Mutation trials on an antibody Fv against an acyl carrier protein

The target was an acyl carrier protein from unclassified Elusimicrobiota.

Target sequence: MTREEIVEEVNKILAEQFELDPAGLKEPGTKLQEELGLDSLDAVDIVVTMEKKFGCRIQEAEAREIRTLNQLYDCINKLKNP

Starting Fv, with the heavy chain (HC) and light chain (LC) each numbered sequentially: VH: QVQLQQSGAELVKPGASVKLSCTPSGFTSKIIGIQWVKQRPEQGLEWIGRISLLRGTIKYDPKFQGKATITADTSSNTAYLQLSSLTSEDTAVYYCASPDEKSFFVTAFAYWGQGTTVTVSS VL: DIEMTQSPSSLGVSVGEKVTMSCKSSQNLQGLSPYLKILAWYQQKPGQSPKLLIYWASTRYSGVPDRFTGTGSGTDFTLTISSVKAEDLAVYYCQQAYGSRITFGAGTKLELK

Here is the predicted structure of the unmutated complex.
Amino acid sequence: MTREEIVEEVNKILAEQFELDPAGLKEPGTKLQEELGLDSLDAVDIVVTMEKKFGCRIQEAEAREIRTLNQLYDCINKLKNP
Amino acid sequence: QVQLQQSGAELVKPGASVKLSCTPSGFTSKIIGIQWVKQRPEQGLEWIGRISLLRGTIKYDPKFQGKATITADTSSNTAYLQLSSLTSEDTAVYYCASPDEKSFFVTAFAYWGQGTTVTVSS
Amino acid sequence: DIEMTQSPSSLGVSVGEKVTMSCKSSQNLQGLSPYLKILAWYQQKPGQSPKLLIYWASTRYSGVPDRFTGTGSGTDFTLTISSVKAEDLAVYYCQQAYGSRITFGAGTKLELK
């Protein structure tokens, strides 16, 4: 998958699953907690959903570092395109 | 000192409702979510639900659907737990709790209120 | 629905003994996301609020003594106290987050022989 395809699919999932405004997902530097209001419980759901969608396994150490949309995209891209 | 300050003990009759409060104080970073936990005498901890203070979204454990109503007042930064149609099964200590939001995946509750005892007696 | 099974329900110990207690998730991790170690341990003394000890299965929270060690992954997790002190007598709860739900175990009571 290309990175652009990953971004598109991730943003679609976030908007649908968490009822987020797609306009708020345009900036890659957007912070998941402070700006989108996704808390640590939502984070677990995000990981489970992303693993199912992309057929990947997100390790705890990788998940710990995710704060922004771009970091989420980077994590999935690395796992899909090693 | 960082703390979650809870409202005082409640003695209530069966069939009534009660509204408990939880107010963060002393925090340097924004509290994103407030959790509610029930502990009956001689029993363990039961998660009731949480509210995201920024989004206003609420999740409940299915066991508490219809029993508990979680709300918040963003101007006072206070979360509320309302319990309706009280029975003896609702006699418990009710805690509010919050993760340390320094990491996205810290779902463990670093901060706990002192607990509010609710006693339902006829 | 996820259940957390703690064992034993109670445990008698002497000061200075090594103690282990178990927390097991009912969720079958074959084919699920078993690599998320989103498990916490709490200590609760009588009349007190729970106190966070361990998060992410093995990370000690700030100020927690190093005699407390969390291990495990998947469905099987263990809390170890390497040398019990009298102040460690409490009920210990595990907690897991999965599917936008928080689940606690029923607790392990640690008491003096």
């Amino acid at each position: 998958m290309t990175r652009e395809e990953i971004v598109e699919e991730v943003n679609k999932i976030l908007a649908e699953q968490f009822e987020l405004d797609p306009a708020g997902l345009k900036e890659p530097g957007t912070k998941l907690q402070e700006e989108l209001g996704l808390d640590s419980l939502d984070a677990v759901d995000i990981v489970v959903t992303m693993e199912k969608k992309f057929g990947c396994r997100i390790q705890e150490a990788e998940a710990r570092e995710i704060r922004t949309l771009n970091q989420l995209y980077d994590c999935i891209n690395k796992l899909k395109n090693p | 000192q960082v703390q979650l300050q809870q409202s005082g003990a409640e003695l209530v009759k069966p069939g009534a409702s009660v509204k408990l409060s939880c107010t963060p104080s002393g925090f340097t970073s924004k509290i994103i979510g407030i959790q509610w936990v029930k502990q009956r005498p001689e029993q363990g901890l039961e998660w009731i639900g949480r509210i995201s203070l920024l989004r206003g979204t609420i999740k409940y454990d299915p066991k508490f659907q219809g029993k508990a109503t979680i709300t918040a007042d963003t101007s006072s930064n206070t979360a509320y737990l309302q319990l309706s149609s009280l029975t003896s099964e609702d006699t418990a200590v009710y805690y509010c709790a919050s993760p340390d939001e320094k990491s996205f995946f810290v779902t463990a509750f670093a901060y706990w209120g002192q607990g509010t005892t609710v006693t339902v007696s006829s | 629905d996820i259940e957390m099974t703690q064992s034993p329900s109670s445990l008698g110990v002497s000061v200075g003994e090594k103690v282990t207690m178990s927390c097991k998730s009912s969720q079958n991790l074959q084919g699920l996301s078993p690599y998320l170690k989103i498990l916490a341990w709490y200590q609760q003394k009588p009349g007190q609020s729970p106190k966070l000890l361990i998060y992410w299965a093995s990370t000690r929270y700030s100020g927690v003594p190093d005699r407390f060690t969390g291990t495990g992954s998947g469905t099987d997790f263990t809390l170890t106290i390497s040398s019990v002190k009298a102040e460690d007598l409490a009920v210990y709860y595990c907690q897991q987050a999965y599917g936008s739900r928080i689940t606690f175990g029923a607790g392990t009571k640690l008491e003096l022989k």

The structures were predicted and the effects on binding computed from them, with nothing measured.

Trial 1, HC Ile32Pro + HC Pro99Arg, ranked higher than the starting design and became the running best. In CDR-H3, HC Pro99 had only grazed target Ser40, whereas the arginine lay against Ser40 and Gln33 and hydrogen bonded to the latter. In CDR-H1, HC Pro32 gave up the isoleucine's contacts with target Gln33 and Asp39. The pose shifted, and new hydrogen bonds joined HC Gln35 to target Ser40, HC Ser103 to the backbone of target Ala63, and the backbones of HC Phe104 and target Ile66. Those from HC Glu101, HC Val106 and LC Ser33 were lost. Arginine's reach and polar tip may have suited this patch, but neither mutation was tested alone.

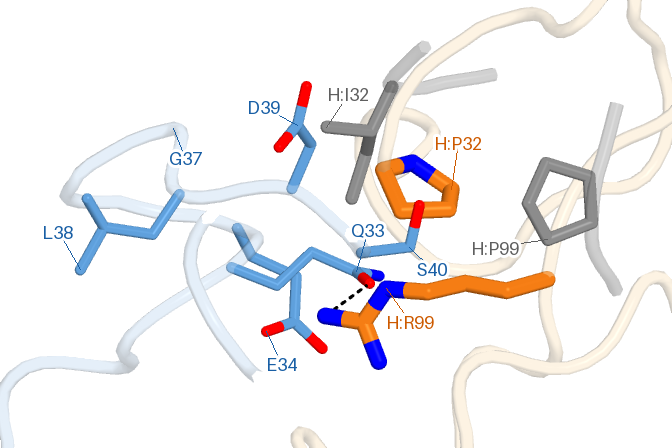
HC Ile32Pro + HC Pro99Arg near target Gln33, Asp39 and Ser40, with old side chains gray, new ones orange and target residues blue. These views use one predicted model apiece and draw its polar contacts as dashes; the text follows the consensus of the predictions, so the two can differ.

Trial 2, LC Leu36Ile, was predicted to be deleterious and was dropped. This CDR-L1 residue stayed against target Gln59 and Glu60 but exchanged Ala63 for Ile58, while LC Ser33 regained a hydrogen bond to target Glu51. These small changes did not clearly explain the decline.

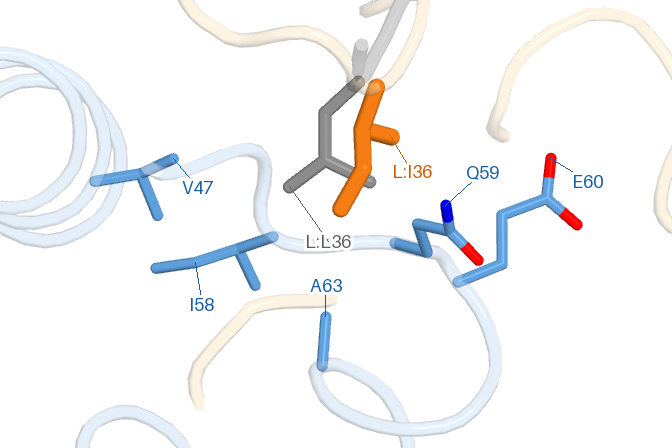
LC Leu36Ile with target Ile58, Gln59, Glu60 and Ala63.

Trial 3, HC Thr107His + LC Thr59Leu, was far less likely to bind, by the model, and was discarded. HC Thr107 in CDR-H3 had rested on target Ser40, and LC Thr59 in CDR-L2 had hydrogen bonded to target Glu60. The mutant could not be placed reliably on the target. Histidine may have been too bulky, and leucine has no hydroxyl to offer a carboxylate, but both explanations remained conjecture.

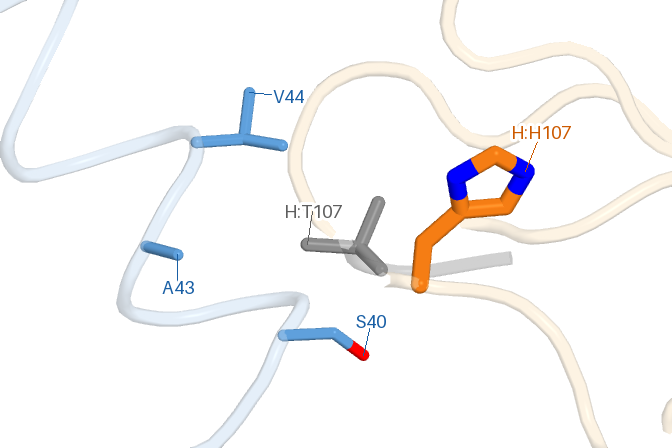
HC Thr107His with target Ser40, Ala43 and Val44.

Trial 4, LC Leu32Ile, was predicted to be neutral, and the leucine stayed. Neither side chain made a consistent target contact from this CDR-L1 position, which probably explained the tolerance. Elsewhere, HC Arg55 lost its contact with target Leu38 at no evident cost.

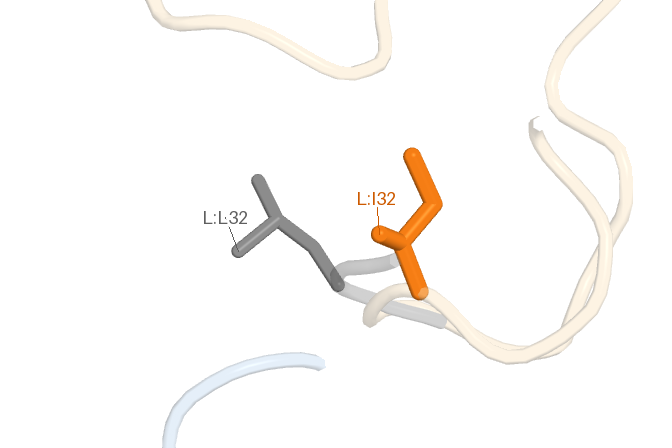
LC Leu32Ile, with the old binder overlaid on the new pose and no target residue near enough to draw.

Trial 5, HC Arg99Leu + HC Phe105Leu, ranked lower and was not kept. HC Leu99 touched target Asp39 and Ser40 but could not replace the arginine's hydrogen bond to Gln33. HC Phe105 in CDR-H3 had covered a hydrophobic patch of target Ala43, Ile46, Val47, Ala63, Ile66 and Leu72. The smaller leucine picked up Val44 but no longer reached Ile46, Ile66 or Leu72. The bond from HC Gln35 to target Ser40 also went, although CDR-H3 gained backbone bonds to target Ser40 and Arg67. Poorer filling of the patch, the lost polar contacts or both could have been responsible.

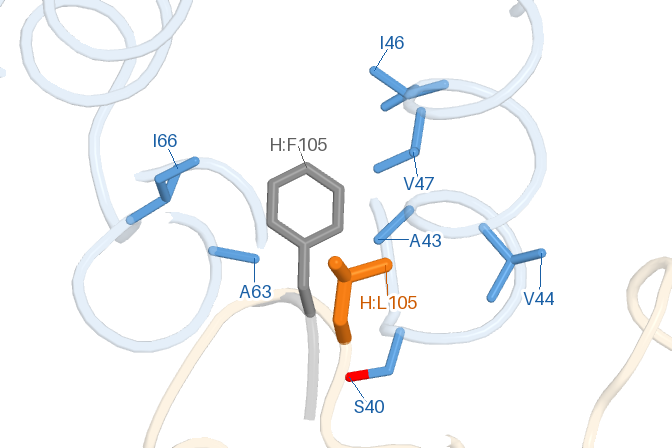
HC Phe105Leu among target Ala43, Val44, Ile46, Val47, Ala63 and Ile66.

Trial 6, HC Ser29Thr + HC Lys102Arg + LC Thr59Pro, was predicted to destabilize the complex and was set aside. The conservative HC mutations changed little, with residue 29 still against target Glu34 and residue 102 still skimming target Arg67. LC Pro59 lost the threonine's hydrogen bond to target Glu60, and LC Tyr35 left target Gln59, though LC Ser33 bonded to target Glu51. The missing hydroxyl was a plausible cause, but it was not isolated.

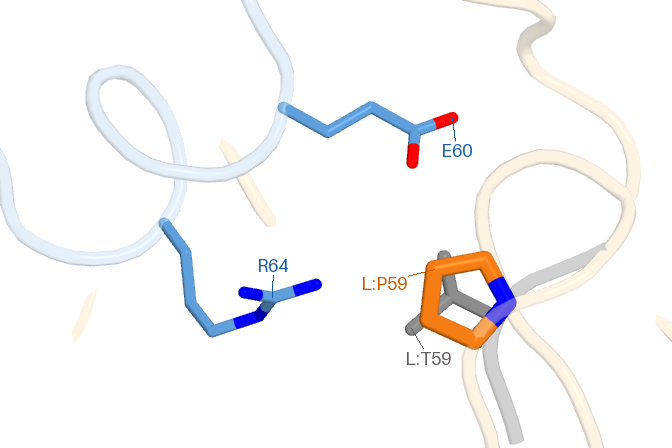
LC Thr59Pro beside target Glu60 and Arg64.

Trial 7, HC Ser103Gly + LC Leu36Ile + LC Gly99Tyr, was predicted to be beneficial, and all three mutations were carried forward. HC Gly103 gave up the serine's hydrogen bonds to the backbone of target Ala63 and Arg64, while the backbone of neighboring HC Lys102 gained one to target Arg67. LC Ile36 lay on target Val47 and Glu60, where leucine had met Gln59, Glu60 and Ala63. In CDR-L3, LC Tyr99 found no lasting contact in place of glycine's faint one with target Leu41, but LC Tyr98 settled on target Val44. Since LC Leu36Ile alone had ranked lower, the gain presumably needed one or both of its companions, perhaps through changes in loop shape.

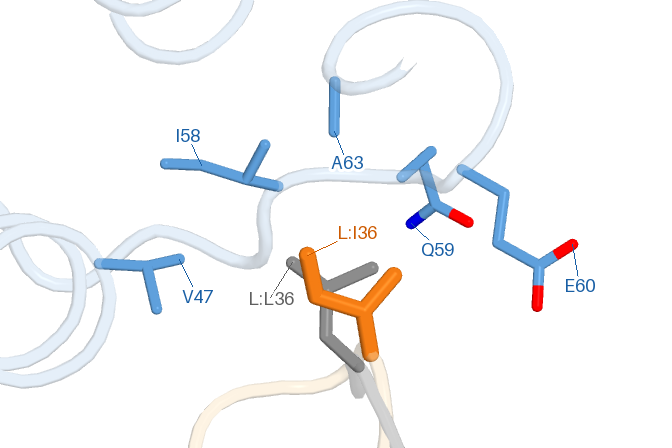
LC Leu36Ile with target Val47, Gln59, Glu60 and Ala63.

Trial 8, HC Phe104Gln + LC Tyr98Leu, ranked far lower, leaving the running best unchanged. HC Phe104 had nestled among target Leu32, Gln33, Leu38, Ala43 and Ile46, with its backbone bonded to that of Ile66. Glutamine lost all of this and touched only target Arg67. LC Leu98 made only glancing contacts where tyrosine had rested on target Val44, and HC Gln35 lost its bond to target Ser40. A polar amide was probably a poor match for the largely hydrophobic pocket, though the LC mutation may have contributed.

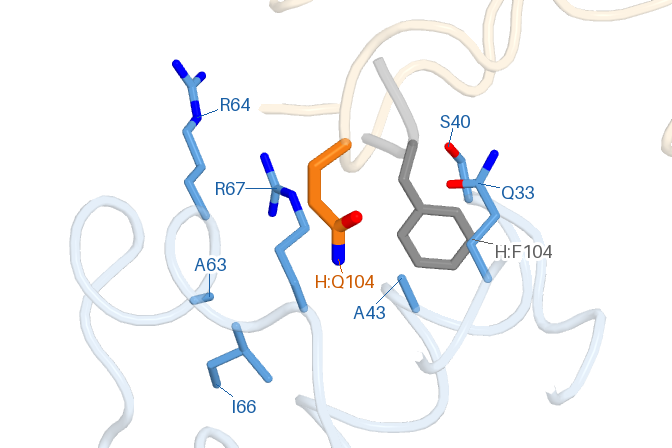
HC Phe104Gln with target Gln33, Ala43, Ile66 and Arg67, the old binder overlaid on the new pose.

Trial 9, HC Arg50Phe + LC Ile36Glu + LC Ser100Val, was predicted to be strongly deleterious and was rejected. In CDR-H2, HC Phe50 still touched target Asp39 but lost the arginine's salt bridge to it and its contact with Leu41. LC Glu36 left target Val47 and Glu60 for a salt bridge with target Arg57, which also came close to the like charge of LC Lys37. LC Val100 lost the serine's marginal contacts with target Leu41 and Asp45. The new salt bridge apparently could not offset the lost one and the lost packing.

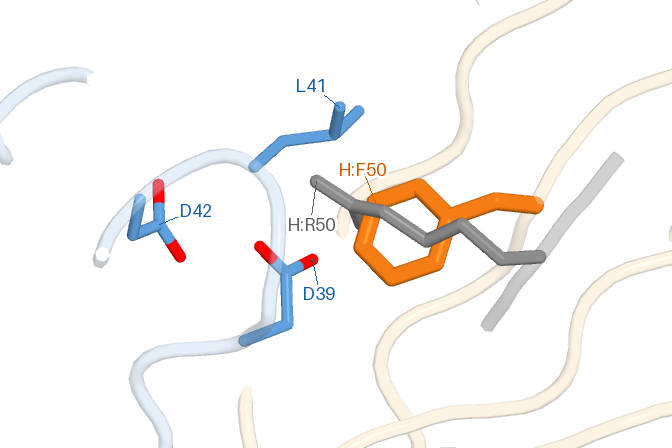
HC Arg50Phe with target Asp39, Leu41 and Asp42.

Trial 10, LC Pro34Gly, was predicted to stabilize the complex and gave the new running best. Proline had only brushed target Glu51, whereas the glycine backbone hydrogen bonded to it, with no other contact changes. Unlike proline, glycine has an amide hydrogen to donate, and its flexibility may have helped CDR-L1 turn that group toward the carboxylate.

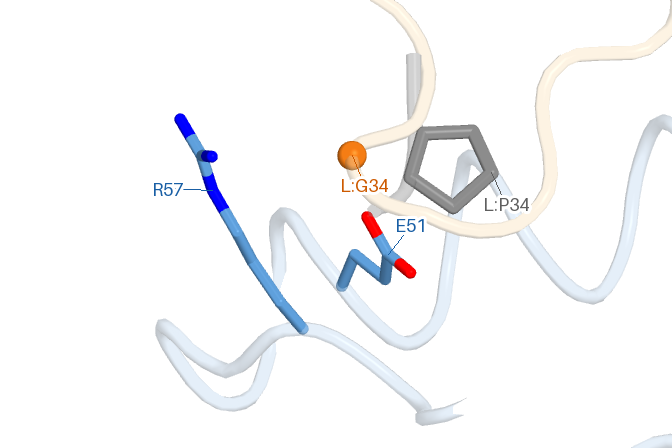
LC Pro34Gly near target Glu51 and Arg57, with the old binder superimposed on the new pose.

Trial 11, HC Arg99Leu + HC Lys102Pro + HC Phe105Leu, ranked far below the running best and was dropped. HC Leu99 lost the hydrogen bond to target Gln33, and HC Pro102 lost the backbone bond to target Arg67. HC Leu105 reached only target Ala43, Val44 and Val47, and HC Gln35 again parted from target Ser40. The two leucines had already ranked lower together in trial 5. Proline may have added to the penalty by constraining CDR-H3, although the background had also changed.

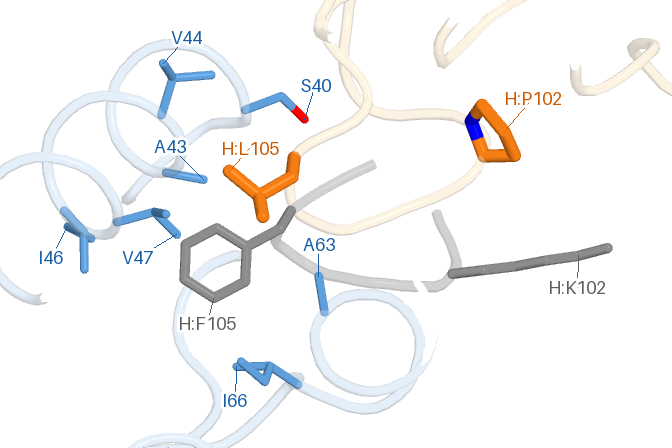
HC Lys102Pro + HC Phe105Leu with target Ala43, Val44, Ile46, Val47, Ala63 and Ile66.

Trial 12, LC Ala97Ile, made the design much less likely to bind, by the model, so alanine stayed. This CDR-L3 alanine had sat just at the edge of target Leu41 and Val44. Isoleucine contacted Val44 directly, but HC Thr107 and LC Tyr98 both lost their hold on that residue. Target Ser40 lost its bond to HC Gln35 and gained one to the HC Thr107 backbone. The larger, branched side chain seemed to displace its neighbors in a space that was already full.

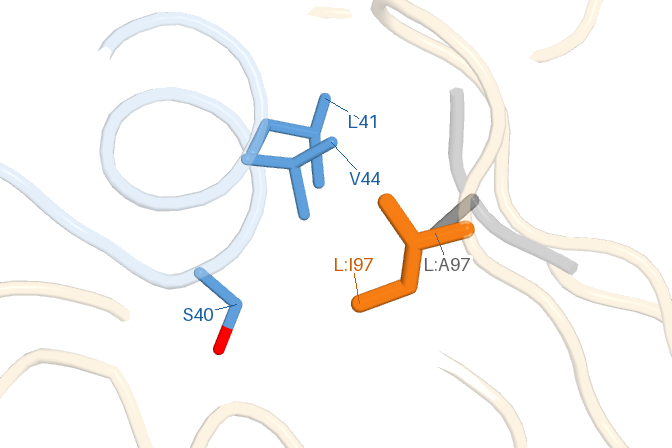
LC Ala97Ile beside target Ser40, Leu41 and Val44.

Trial 13, LC Ile36Thr, was predicted to destabilize the complex greatly and was not adopted. Isoleucine had lain across target Val47, Glu60 and Ala63, while threonine held no stable contact. CDR-L1 contacts rearranged: LC Lys37 moved onto target Val47 and Glu51, LC Ser33 replaced LC Gly34 in bonding to Glu51, and LC Tyr35 left target Arg57. This suggested that a larger, nonpolar side chain at LC 36 anchored the loop.

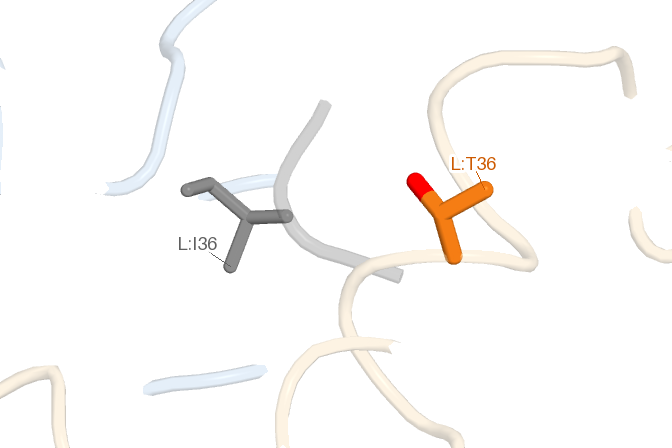
LC Ile36Thr, with the old binder overlaid on the new pose and no target residue within drawing range.

Trial 14, LC Gly34Asn, ranked lower, and glycine was retained. The backbone hydrogen bond to target Glu51 disappeared, and nothing replaced it. Asparagine also has a backbone amide hydrogen, so glycine's advantage over both it and proline probably involved small size or conformational freedom.

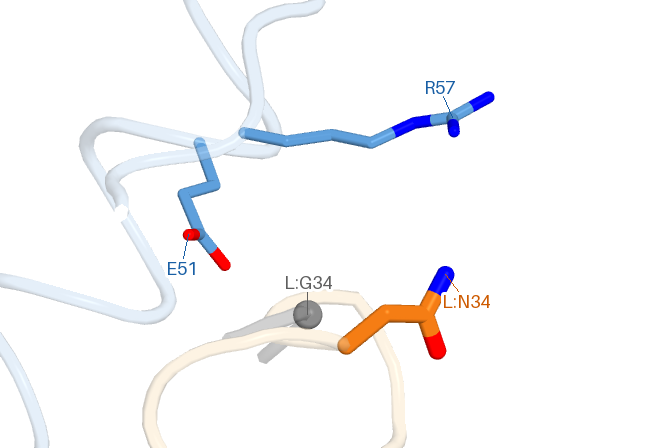
LC Gly34Asn near target Glu51 and Arg57.

Trial 15, HC Arg55Lys + HC Phe104Ile, was predicted to be severely deleterious and was discarded. HC Arg55 in CDR-H2 had formed a salt bridge with target Asp42, bonded to the backbone of Phe18 and lain against Gly37, while HC Phe104 had filled the pocket around target Leu38 and Ile46. No dependable pose emerged for the mutant. Keeping the charge at one site and the hydrophobicity at the other was not enough, perhaps because the guanidinium group, the aromatic ring or both were needed.

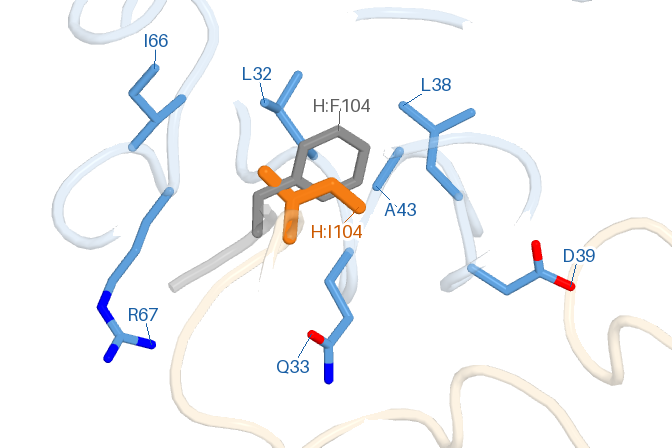
HC Phe104Ile with target Leu32, Gln33, Leu38, Ala43 and Ile66.

Trial 16, HC Ser29Gly + HC Arg55Ser + LC Ser33Ile, ranked far lower and was not kept. HC Gly29 lost the serine's hydrogen bond to target Glu34. HC Ser55 merely grazed target Gly37, without the arginine's links to Asp42 and Phe18. LC Ile33 traded contact with target Val47 for slight brushes with Glu51 and Cys56. Both trials that replaced HC Arg55 fared very poorly, which pointed to a role for it, but neither isolated it.

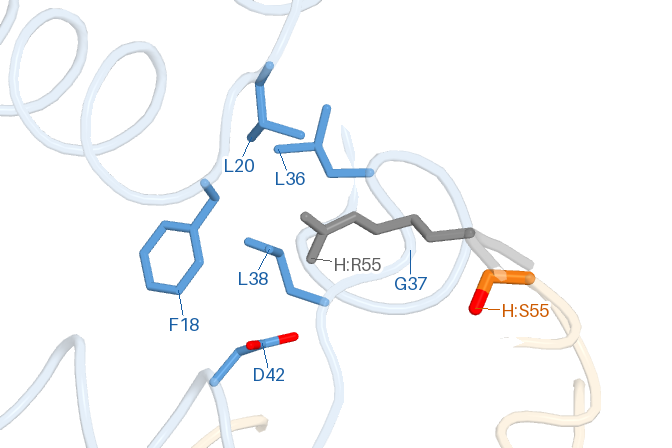
HC Arg55Ser with target Phe18, Gly37, Leu38 and Asp42.

The best design overall came from trial 10 and carried HC Ile32Pro + HC Pro99Arg + HC Ser103Gly + LC Pro34Gly + LC Leu36Ile + LC Gly99Tyr. It ranked far higher than the starting design, and its interface was predicted with confidence.

Final sequence: VH: QVQLQQSGAELVKPGASVKLSCTPSGFTSKIPGIQWVKQRPEQGLEWIGRISLLRGTIKYDPKFQGKATITADTSSNTAYLQLSSLTSEDTAVYYCASRDEKGFFVTAFAYWGQGTTVTVSS VL: DIEMTQSPSSLGVSVGEKVTMSCKSSQNLQGLSGYIKILAWYQQKPGQSPKLLIYWASTRYSGVPDRFTGTGSGTDFTLTISSVKAEDLAVYYCQQAYYSRITFGAGTKLELK

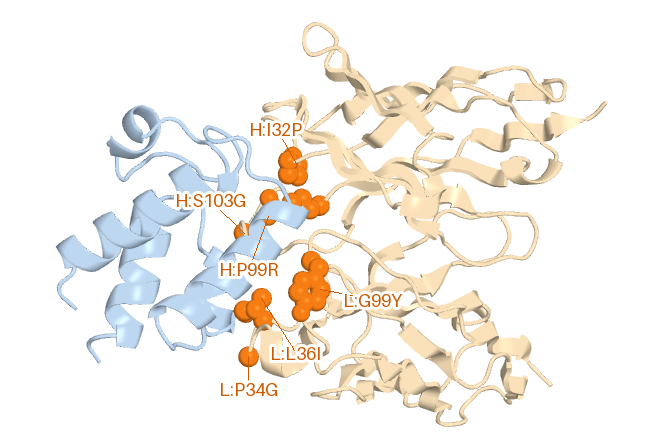
The whole final complex, with the target pale blue, the binder pale orange and side chains that differ from the start as orange spheres.

Taken together, the predictions favored a binder with two aromatic rings, HC Phe104 and HC Phe105, on the hydrophobic surface around target Leu38, Ala43, Ile46, Val47 and Ile66. Beside that core, they favored positive, hydrogen-bonding side chains: HC Arg50 and HC Arg55 at the acidic patch of target Asp39 and Asp42, and HC Arg99 at target Gln33. Neutral donors added to these, with LC Thr59 at target Glu60 and HC Gln35 at target Ser40, and every trial that lost the latter bond ranked lower. Most of this evidence came from combined mutations, so the share of each residue remained uncertain.

Single mutations gave firmer preferences: glycine at LC 34 for a backbone bond to target Glu51, a sizable aliphatic residue at LC 36 against target Val47 and Ala63, and a small residue at LC 97 beside target Val44. The predictions argued against added bulk at LC 97 and polar residues at LC 36, and against combinations that replaced either phenylalanine, any of the three arginines, HC Thr107 or LC Thr59.